Student: The target is an N-acetyltransferase domain-containing protein from Alphaproteobacteria: MNSIVVREILPSELALLASLYGECFADSYPEPATYSLLRTPGAWCHIAFGDVDDTPLGFSIGRAILDEAELLSIGALTSARRRGVATALLQANFISAQCMGARMIHLEVGEDNPGAVLLYRKLGFRMTGRRENYYLRANRRRVAAILMTAELSDEN

The starting design is an 89-residue minibinder: MKAEIIKQALARLFREFWPAKHRLLMAVKDPKLFKKGEKALDKLEEKSEKKLVKLVKKAGGDPDKALEKFYKKVEKKQNKIIDKMAEKQ

Here is the predicted structure of the unmutated complex.
């Protein structure tokens, strides 16, 4: 049985984060740019691992400001799909946001990603808005963002 | 009362600039163009902060409609910065 372990990134793992970014999004990025996202006050970064072999499986980045949080980015390796990695990362983000005092968590997702929208709805997110012509995709196409929010509860 | 409105409006402004930097990261692969775009977004954020405070202080009543219009205007400027950098690469 392979379970998923999610924990906060260590300072020694910044290169791992950059690698996961590249693998999850099938592209190359300026490595210093991925680090700049984490320098923002209130930010956290999680890495998901397989608990038996410590294989990195995915990541997420979020932040809290005052009583509201946001999920900036989430990615799972293609080889780790259907193992619940994204769910585990989202649940860790809820915990981190609650620990920071947030009462809600927001995200933005492209309308061209209905699978992610369905996952977020299953985990308690509701659509709260839409931003037209928000993401720039390949071939210069623009895609709307769906805005979603989940309430964070003190209840267990 | 206006102080609490400003505090919450600024928090939203700051929250919304972080995804703009991420959108820049996803759209711009050239490190020099990314850094140029990041600096442009930082300057826009600083200017937007000042304009937001003035907008709330000058509001005669509930500023919600004016704030929503302001955030949409900032978003369009963010998109323009991102587009300009992506076009150059």
């Amino acid at each position: 049985m392979n379970s998923i372990v999610v924990r906060e990134i260590l300072p020694s793992e910044l290169a791992l984060l950059a690698s996961l970014y590249g693998e999850c999004f099938a592209d190359s990025y300026p490595e210093p740019a991925t680090y700049s996202l984490l320098r923002t006050p209130g930010a956290w970064c999680h890495i998901a691992f397989g608990d038996v072999d410590d294989t990195p499986l995915g990541f997420s980045i979020g932040r809290a400001i005052l009583d509201e949080a946001e999920l900036l980015s989430i990615g799972a390796l293609t080889s780790a799909r259907r193992r619940g990695v994204a769910t585990a990362l989202l649940q860790a983000n809820f915990i981190s946001a609650q620990c920071m005092g947030a009462r809600m968590i927001h995200l933005e997702v492209g309308e061209d990603n209905p699978g992610a929208v369905l996952l977020y709805r299953k985990l308690g997110f509701r659509m709260t808005g839409r931003r037209e012509n928000y993401y720039l995709r390949a071939n210069r196409r623009r895609v709307a963002a769906i805005l979603m929010t989940a309430e964070l509860s003190d209840e267990n | 009362m206006k102080a609490e409105i400003i505090k919450q409006a600024l928090a939203r402004l700051f929250r919304e600039f972080w995804p703009a930097k991420h959108r820049l990261l996803m759209a711009v692969k050239d490190p020099k163009l990314f850094k140029k775009g990041e600096k442009a977004l930082d300057k826009l954020e600083e200017k937007s902060e000042k304009k937001l405070v003035k907008l709330v202080k000058k509001a005669g009543g509930d500023p919600d409609k004016a704030l929503e219009k302001f955030y949409k205007k900032v978003e369009k400027k963010q998109n323009k910065i991102i587009d300009k950098m992506a076009e150059k690469q």

Where do they meet?

Tutor: The binder's first helix lies across target strands carrying Arg63, Glu70, Leu72 and Tyr134, and reaches a helix-and-loop region around Tyr21, Tyr29 and Leu37. Its other two helices add a few contacts. Every structure and binding effect here comes from computation, not experiment. Each trial changes the template, the best design so far.

Student: Does Arg23→Lys preserve, improve or reduce predicted binding?

Tutor: It reduces it sharply. Arg23, on the first helix, hydrogen-bonds to target Tyr134, including its backbone, and rests against Tyr134 and Tyr135. With lysine, no reliable complex emerges. The charge is unchanged, so arginine's flat, hydrogen-bonding tip probably matters.

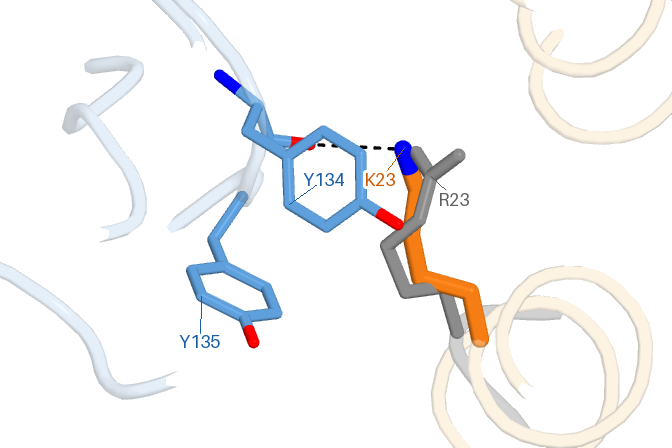
Arg23→Lys beside target Tyr134 and Tyr135, with the old side chain gray, the new one orange and target residues blue. Here and below, any dashes link polar atoms that lie close in one sampled model; the description keeps to bonds found in a majority of the models.

Student: Is Phe34→Tyr predicted to strengthen or weaken binding?

Tutor: Neither; it stays about the same. Either ring, on the second helix, touches target Ala33, and the hydroxyl finds no partner there. Small packing gains elsewhere accompany a lost hydrogen bond. The template keeps Phe34.

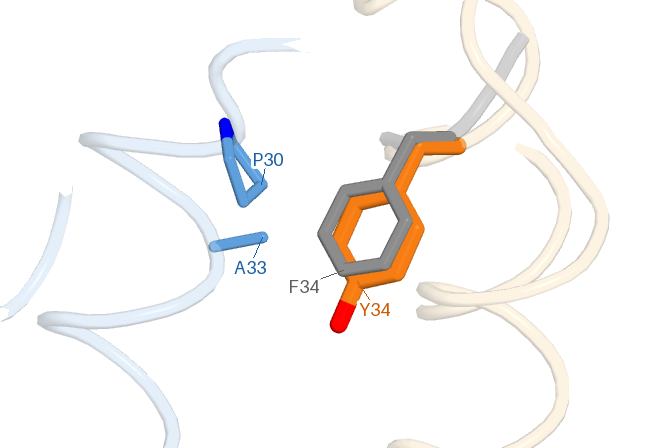
Phe34→Tyr with target Pro30 and Ala33.

Student: Could Arg23→Trp + Glu75→Phe + Asp83→Asn weaken the interaction?

Tutor: Yes, the predicted loss is large, and the binder has no dependable placement. Besides Arg23, this removes the third helix's salt bridges, from Glu75 to target Arg131 and from Asp83 to target Arg142. Any of the three could contribute.

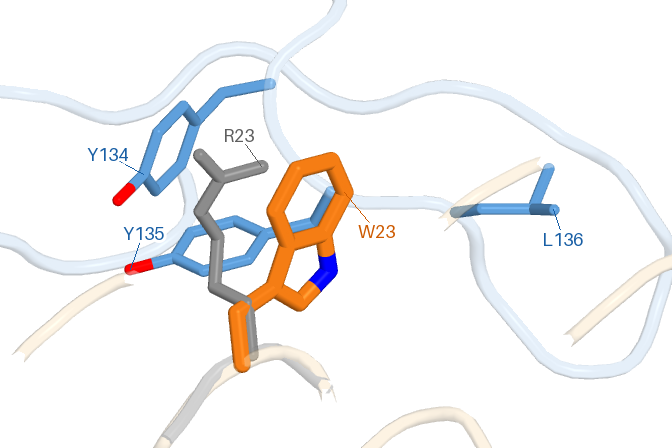
Arg23→Trp with target Tyr134, Tyr135 and Leu136.

Student: How does binding shift, if at all, with Ala11→Ser + Glu16→Met + Met26→Lys?

Tutor: In the model it shifts far downward. Along the first helix, Ser11 only grazes target Leu66, and Met16 gives up the salt bridge to target Arg131. Met26 lay against target Phe25 and Tyr29, while lysine keeps only Phe25. Each new side chain seems less suited to its neighbors, though their effects can't be separated.

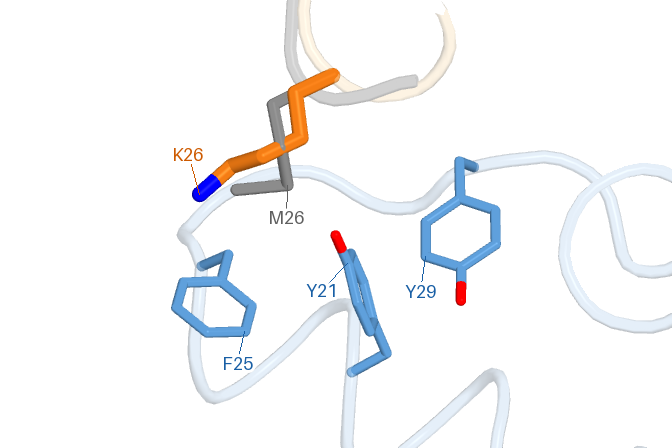
Met26→Lys with target Tyr21, Phe25 and Tyr29.

Student: Would Phe14→Pro + Arg23→Asn + Glu38→Arg give me a better binder?

Tutor: No, a much worse one is predicted, without a credible pose. Phe14 makes a backbone hydrogen bond to target Arg63, and proline may distort the helix there. Asparagine probably can't match Arg23's reach, and Glu38 was hydrogen-bonded to target Ser36.

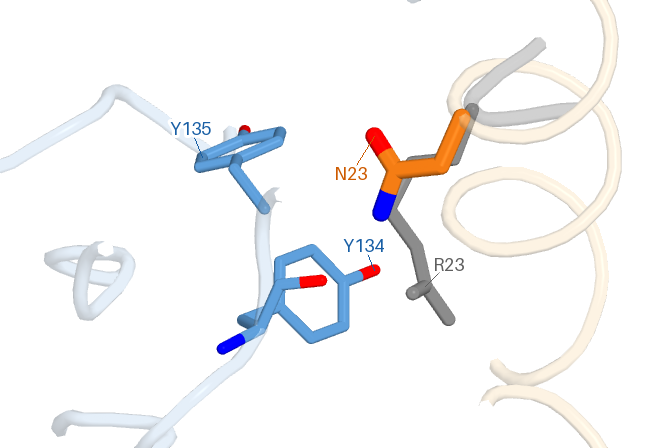
Arg23→Asn, laid onto the template's pose, with target Tyr134 and Tyr135.

Student: Is Arg23→Leu a gain, a loss or neutral?

Tutor: A large predicted loss, again with no settled complex. Leucine could pack against the target's tyrosines, but its side chain can't hydrogen-bond. Taken with lysine, this suggests that neither greasiness nor charge alone replaces arginine.

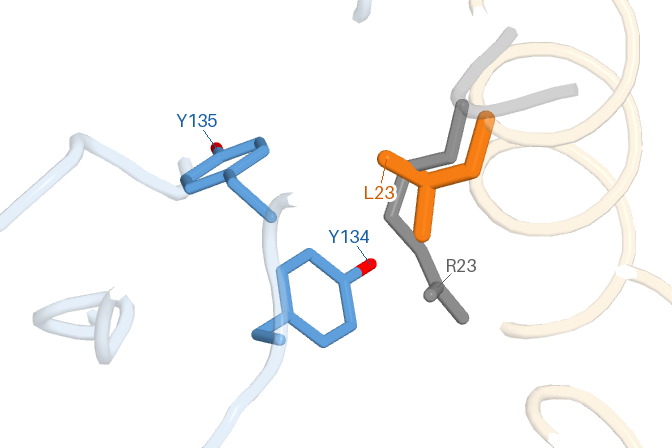
Arg23→Leu with target Tyr134 and Tyr135.

Student: Is binding preserved, improved or reduced by Ala11→Leu?

Tutor: Improved, by prediction. Alanine packed against target Leu66, yet leucine only brushes Ile65 and Leu66, so its own contacts don't explain the gain. The helix may settle differently: Phe14 now meets target Ile65, and Lys21 and Leu25 meet target Leu37, though Phe14's backbone bond and a few other contacts go. Leu11 joins the template.

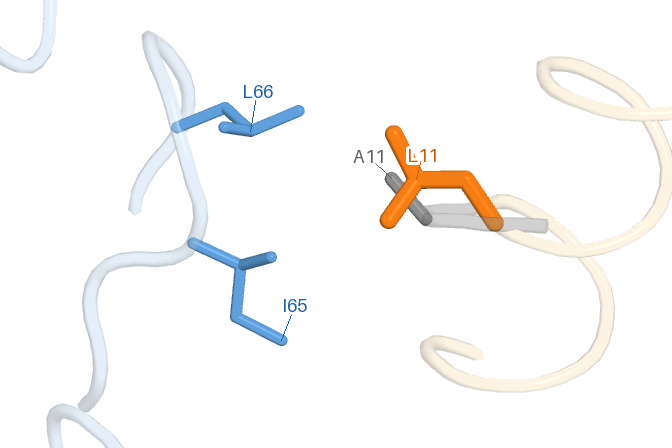
Ala11→Leu with target Ile65 and Leu66.

Student: Should Lys29→Pro + Pro31→Leu + Ala66→Lys strengthen or weaken binding?

Tutor: It is predicted to strengthen it. In the binder's loop, Pro29 trades a salt bridge with target Asp27 for packing on target Tyr29. Leu31, starting the second helix, keeps the contact with target Pro30 and adds Pro32. Binder position 66 has no lasting target contact either way. Nonpolar packing plausibly suits this ring-rich patch, but no single change can be credited. All three enter the template.

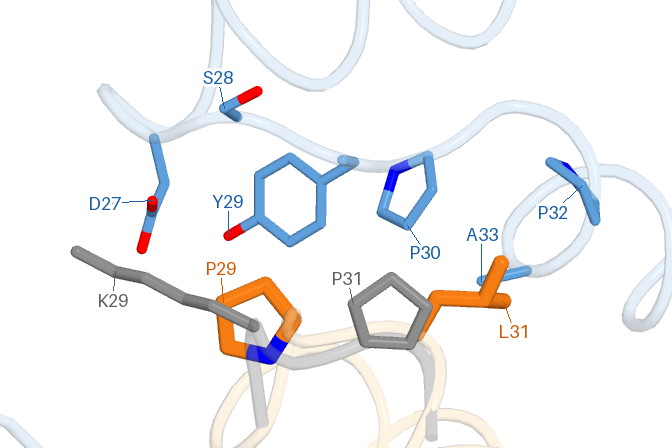
Lys29→Pro + Pro31→Leu with target Asp27, Tyr29, Pro30 and Pro32.

Student: Could Leu25→Met weaken the interaction?

Tutor: Unlikely; predicted binding stays similar. Leu25, late in the first helix, sits against target Tyr29, Ala33, Thr34 and Leu37. Methionine keeps these and reaches Tyr21 too, with no evident benefit. Leucine stays.

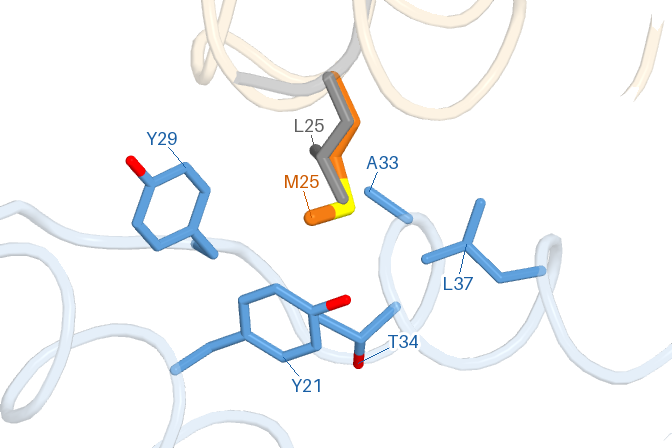
Leu25→Met with target Tyr21, Tyr29, Ala33, Thr34 and Leu37.

Student: How does binding shift with Pro19→Phe + Leu25→Met + Lys65→Ala?

Tutor: The prediction hardly moves. Pro19 touches only target Glu108, whereas phenylalanine also covers Glu70, Leu72 and Leu107. Met25 again reaches target Tyr21, and binder position 65 stays off the interface. Arg15 loses a hydrogen bond to target Ile65 and some packing, perhaps offsetting the gains. The template is unchanged.

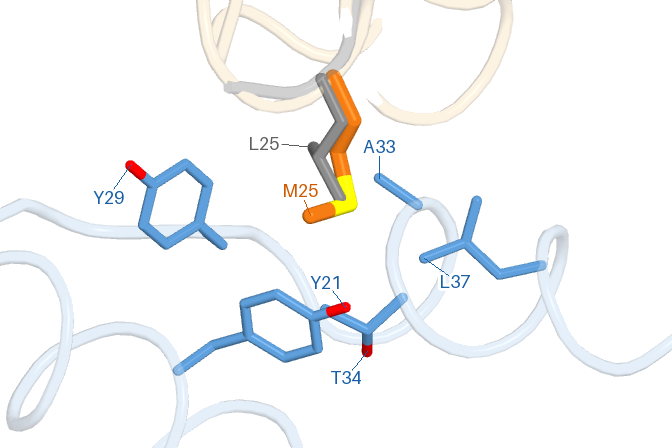
Leu25→Met amid target Tyr21, Tyr29, Ala33, Thr34 and Leu37.

Student: Would ordering Met1→Gly + Gln8→Arg + Pro19→Phe get me a better binder?

Tutor: Yes, the model favors it. Gln8 had no stable partner, but arginine forms salt bridges with target Asp67 and Glu68. Phe19 again spreads over the target's strands, while position 1 makes no steady contact. Since Phe19 brought no net gain in the previous combination, Arg8 is a plausible contributor, though it isn't isolated. The template takes all three.

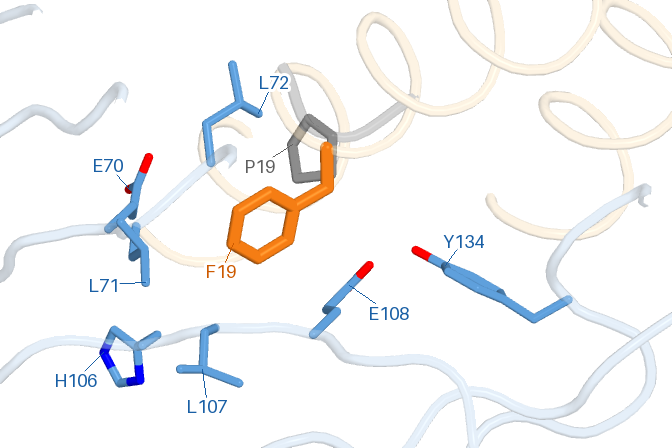
Pro19→Phe with target Glu70, Leu72, Leu107 and Glu108.

Student: Gain, loss or neutral for Phe14→His + Arg23→Gly + Leu31→Glu?

Tutor: A heavy predicted loss, with no trustworthy pose. Glycine removes Arg23's hold on target Tyr134 and Tyr135, and glutamate puts charge where Leu31 met target Pro30, Pro32 and Ala33. Phe14 bonded through its backbone, so histidine's effect is unclear. Losing Arg23 may be enough.

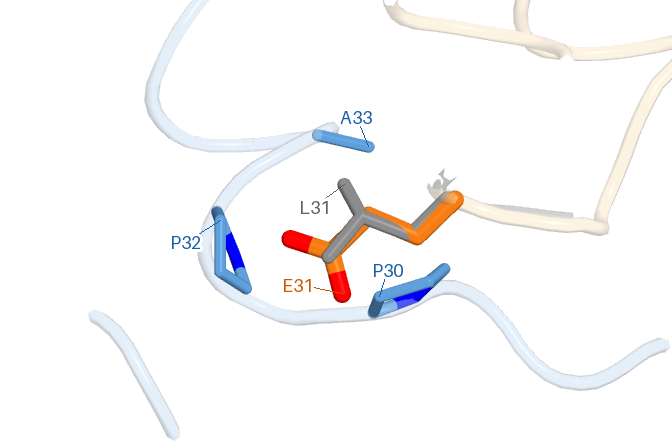
Leu31→Glu, laid onto the template's pose, with target Pro30, Pro32 and Ala33.

Student: Does Trp18→Tyr + Phe19→Leu + Glu75→Leu preserve, improve or reduce binding?

Tutor: Predicted binding is greatly reduced. Trp18 hydrogen-bonds to the backbone of target Leu37 and nestles among Thr40, Ile61, Gly62, Arg63, Glu70 and Leu72. Tyrosine loses that bond and misses Ile61, Gly62 and Glu70. Leu19 keeps only target Glu108, and Leu75 loses the bridge to target Arg131. The smaller side chains at 18 and 19 probably underfill the site.

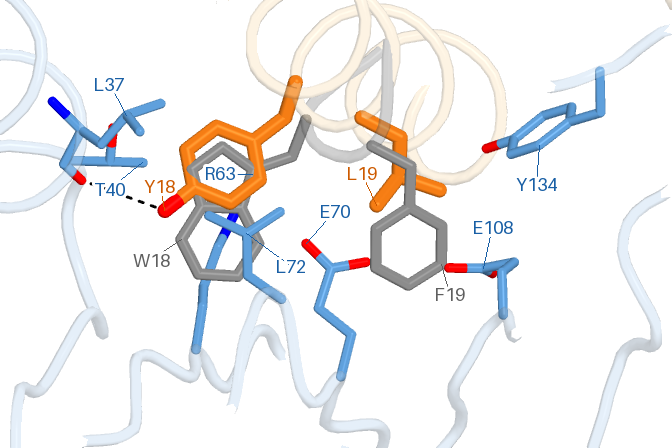
Trp18→Tyr + Phe19→Leu with target Leu37, Thr40, Arg63, Leu72 and Glu108.

Student: Is Trp18→Phe + Lys21→Arg + His22→Val expected to strengthen or weaken binding?

Tutor: It is expected to weaken it greatly, and the pose is uncertain. Phenylalanine lacks tryptophan's ring NH, and valine can't reproduce His22's hydrogen bonds to target Tyr21 and Ser73. Those losses seem likelier causes than the mild change at Lys21, which leaned on target Leu37.

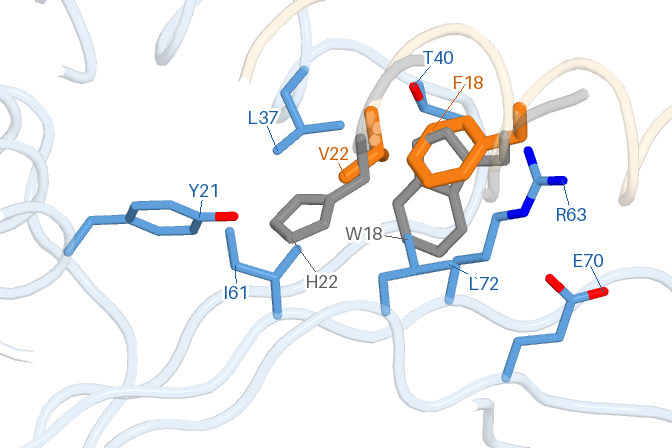
Trp18→Phe + His22→Val with target Tyr21, Leu37, Ile61 and Leu72.

Student: Could Arg8→Gln + Phe19→Leu + His22→Met weaken the interaction?

Tutor: Yes, severely in the prediction, which finds no convincing complex. Glutamine lacks the charge for Arg8's salt bridges, leucine is smaller than Phe19, and methionine is a poor stand-in for His22's polar ring. The blame may be shared.

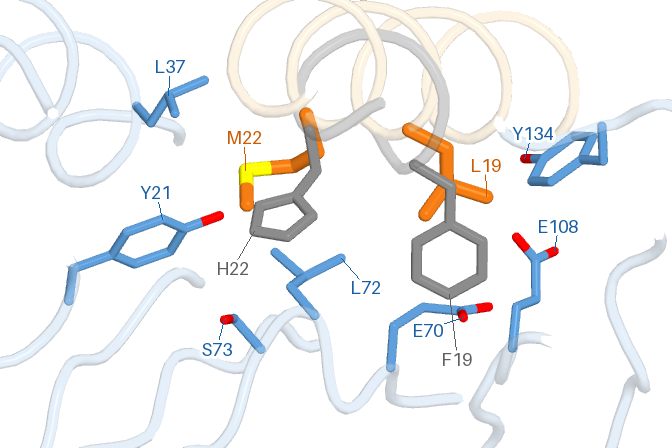
Phe19→Leu + His22→Met with target Tyr21, Leu72, Ser73 and Glu108.

Student: Which way does binding shift, if any, with Lys7→Leu + Phe19→Leu + Pro29→Leu?

Tutor: Steeply downward, as modelled. Leu7 scarcely reaches target Leu66, where lysine packed. Leu19 retains target Glu70 and Glu108 but loses Leu72 and Leu107, and Leu29 touches target Asp27 instead of Tyr29. Arg15 also loses a hydrogen bond to target His106. Thinner nonpolar packing may be responsible, but Leu19 never appears alone.

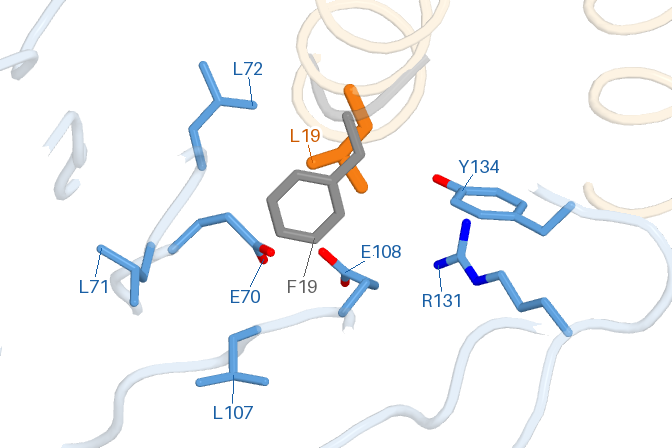
Phe19→Leu with target Glu70, Leu72, Leu107 and Glu108.

Student: Would Arg12→Ala give me a better binder?

Tutor: No, a worse one is predicted. Arg12 sits near target Arg131, so alanine removes a possible repulsion and makes no lasting contact itself. That doesn't explain the drop. An indirect effect is possible, since Phe14 and Arg15 lose their hydrogen bonds to target Arg63 and His106, although other contacts form.

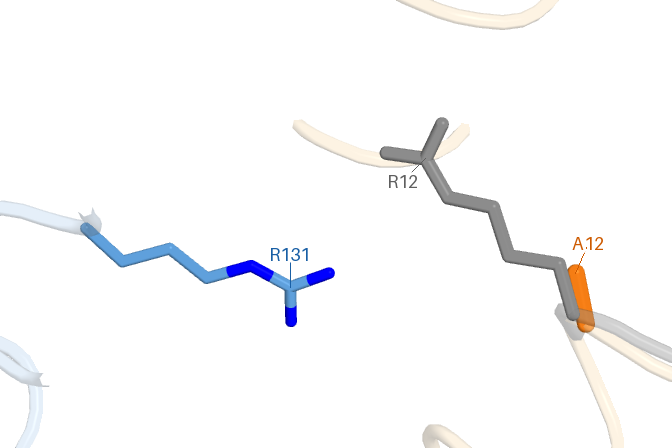
Arg12→Ala with target Arg131.

Student: How would you label Leu25→Val + Asn79→Gln + Asp83→Glu: gain, loss or neutral?

Tutor: A large computed loss. Val25 no longer reaches target Thr34. On the third helix, Gln79 turns a faint contact into a hydrogen bond with target Tyr134's backbone, and Glu83 keeps the bridge to target Arg142. Elsewhere, Phe14 and His22 each lose a hydrogen bond. Short, branched valine may suit the helix and its packing poorly, but the cause isn't isolated.

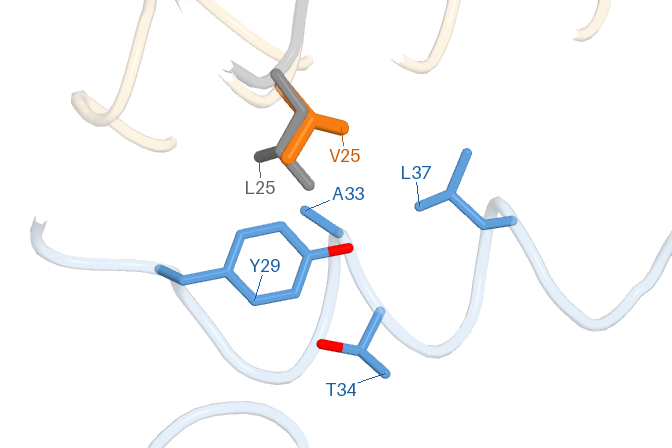
Leu25→Val with target Tyr29, Ala33, Thr34 and Leu37.

Student: Which design is best overall?

Tutor: The template carrying Met1→Gly + Gln8→Arg + Ala11→Leu + Pro19→Phe + Lys29→Pro + Pro31→Leu + Ala66→Lys. It is predicted to bind far better than the start, with a confidently modelled interface: GKAEIIKRALLRLFREFWFAKHRLLMAVPDLKLFKKGEKALDKLEEKSEKKLVKLVKKAGGDPDKKLEKFYKKVEKKQNKIIDKMAEKQ

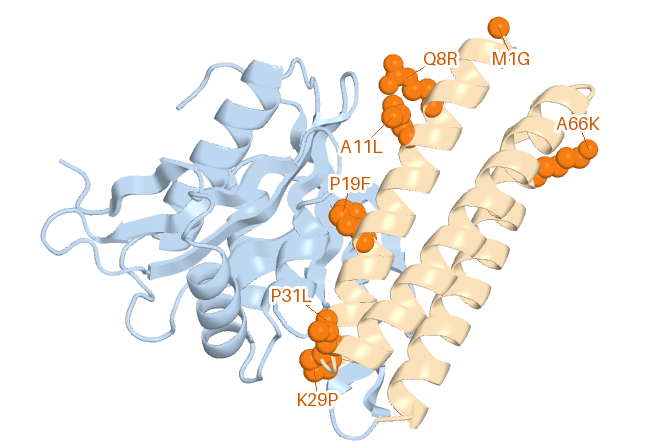
The final complex, with the target pale blue, the binder pale orange and side chains that differ from the start as orange spheres.

Student: So what does this target want from a binder?

Tutor: The predictions most clearly favor arginine at binder position 23, against target Tyr134 and Tyr135. They also favor Leu11 and, on evidence from combined changes, large aromatics at 18 and 19 over the strands and a hydrogen-bonding His22. Nonpolar side chains suit the region around target Tyr29 and Pro30: leucine or methionine at 25, Met26, Pro29 and Leu31. Position 34 accepts phenylalanine or tyrosine.

The favored design also pairs opposite charges: Arg8 and Arg15 with the target's Asp67–Glu68 patch, Glu16 and Glu75 with target Arg131, and Asp83 with target Arg142. The predictions argue against replacing Arg23, even with lysine, and more tentatively against shrinking 18, 19 or 25 or putting charge into the nonpolar patch. They also favor keeping Arg12 over alanine, despite the like charge beside it.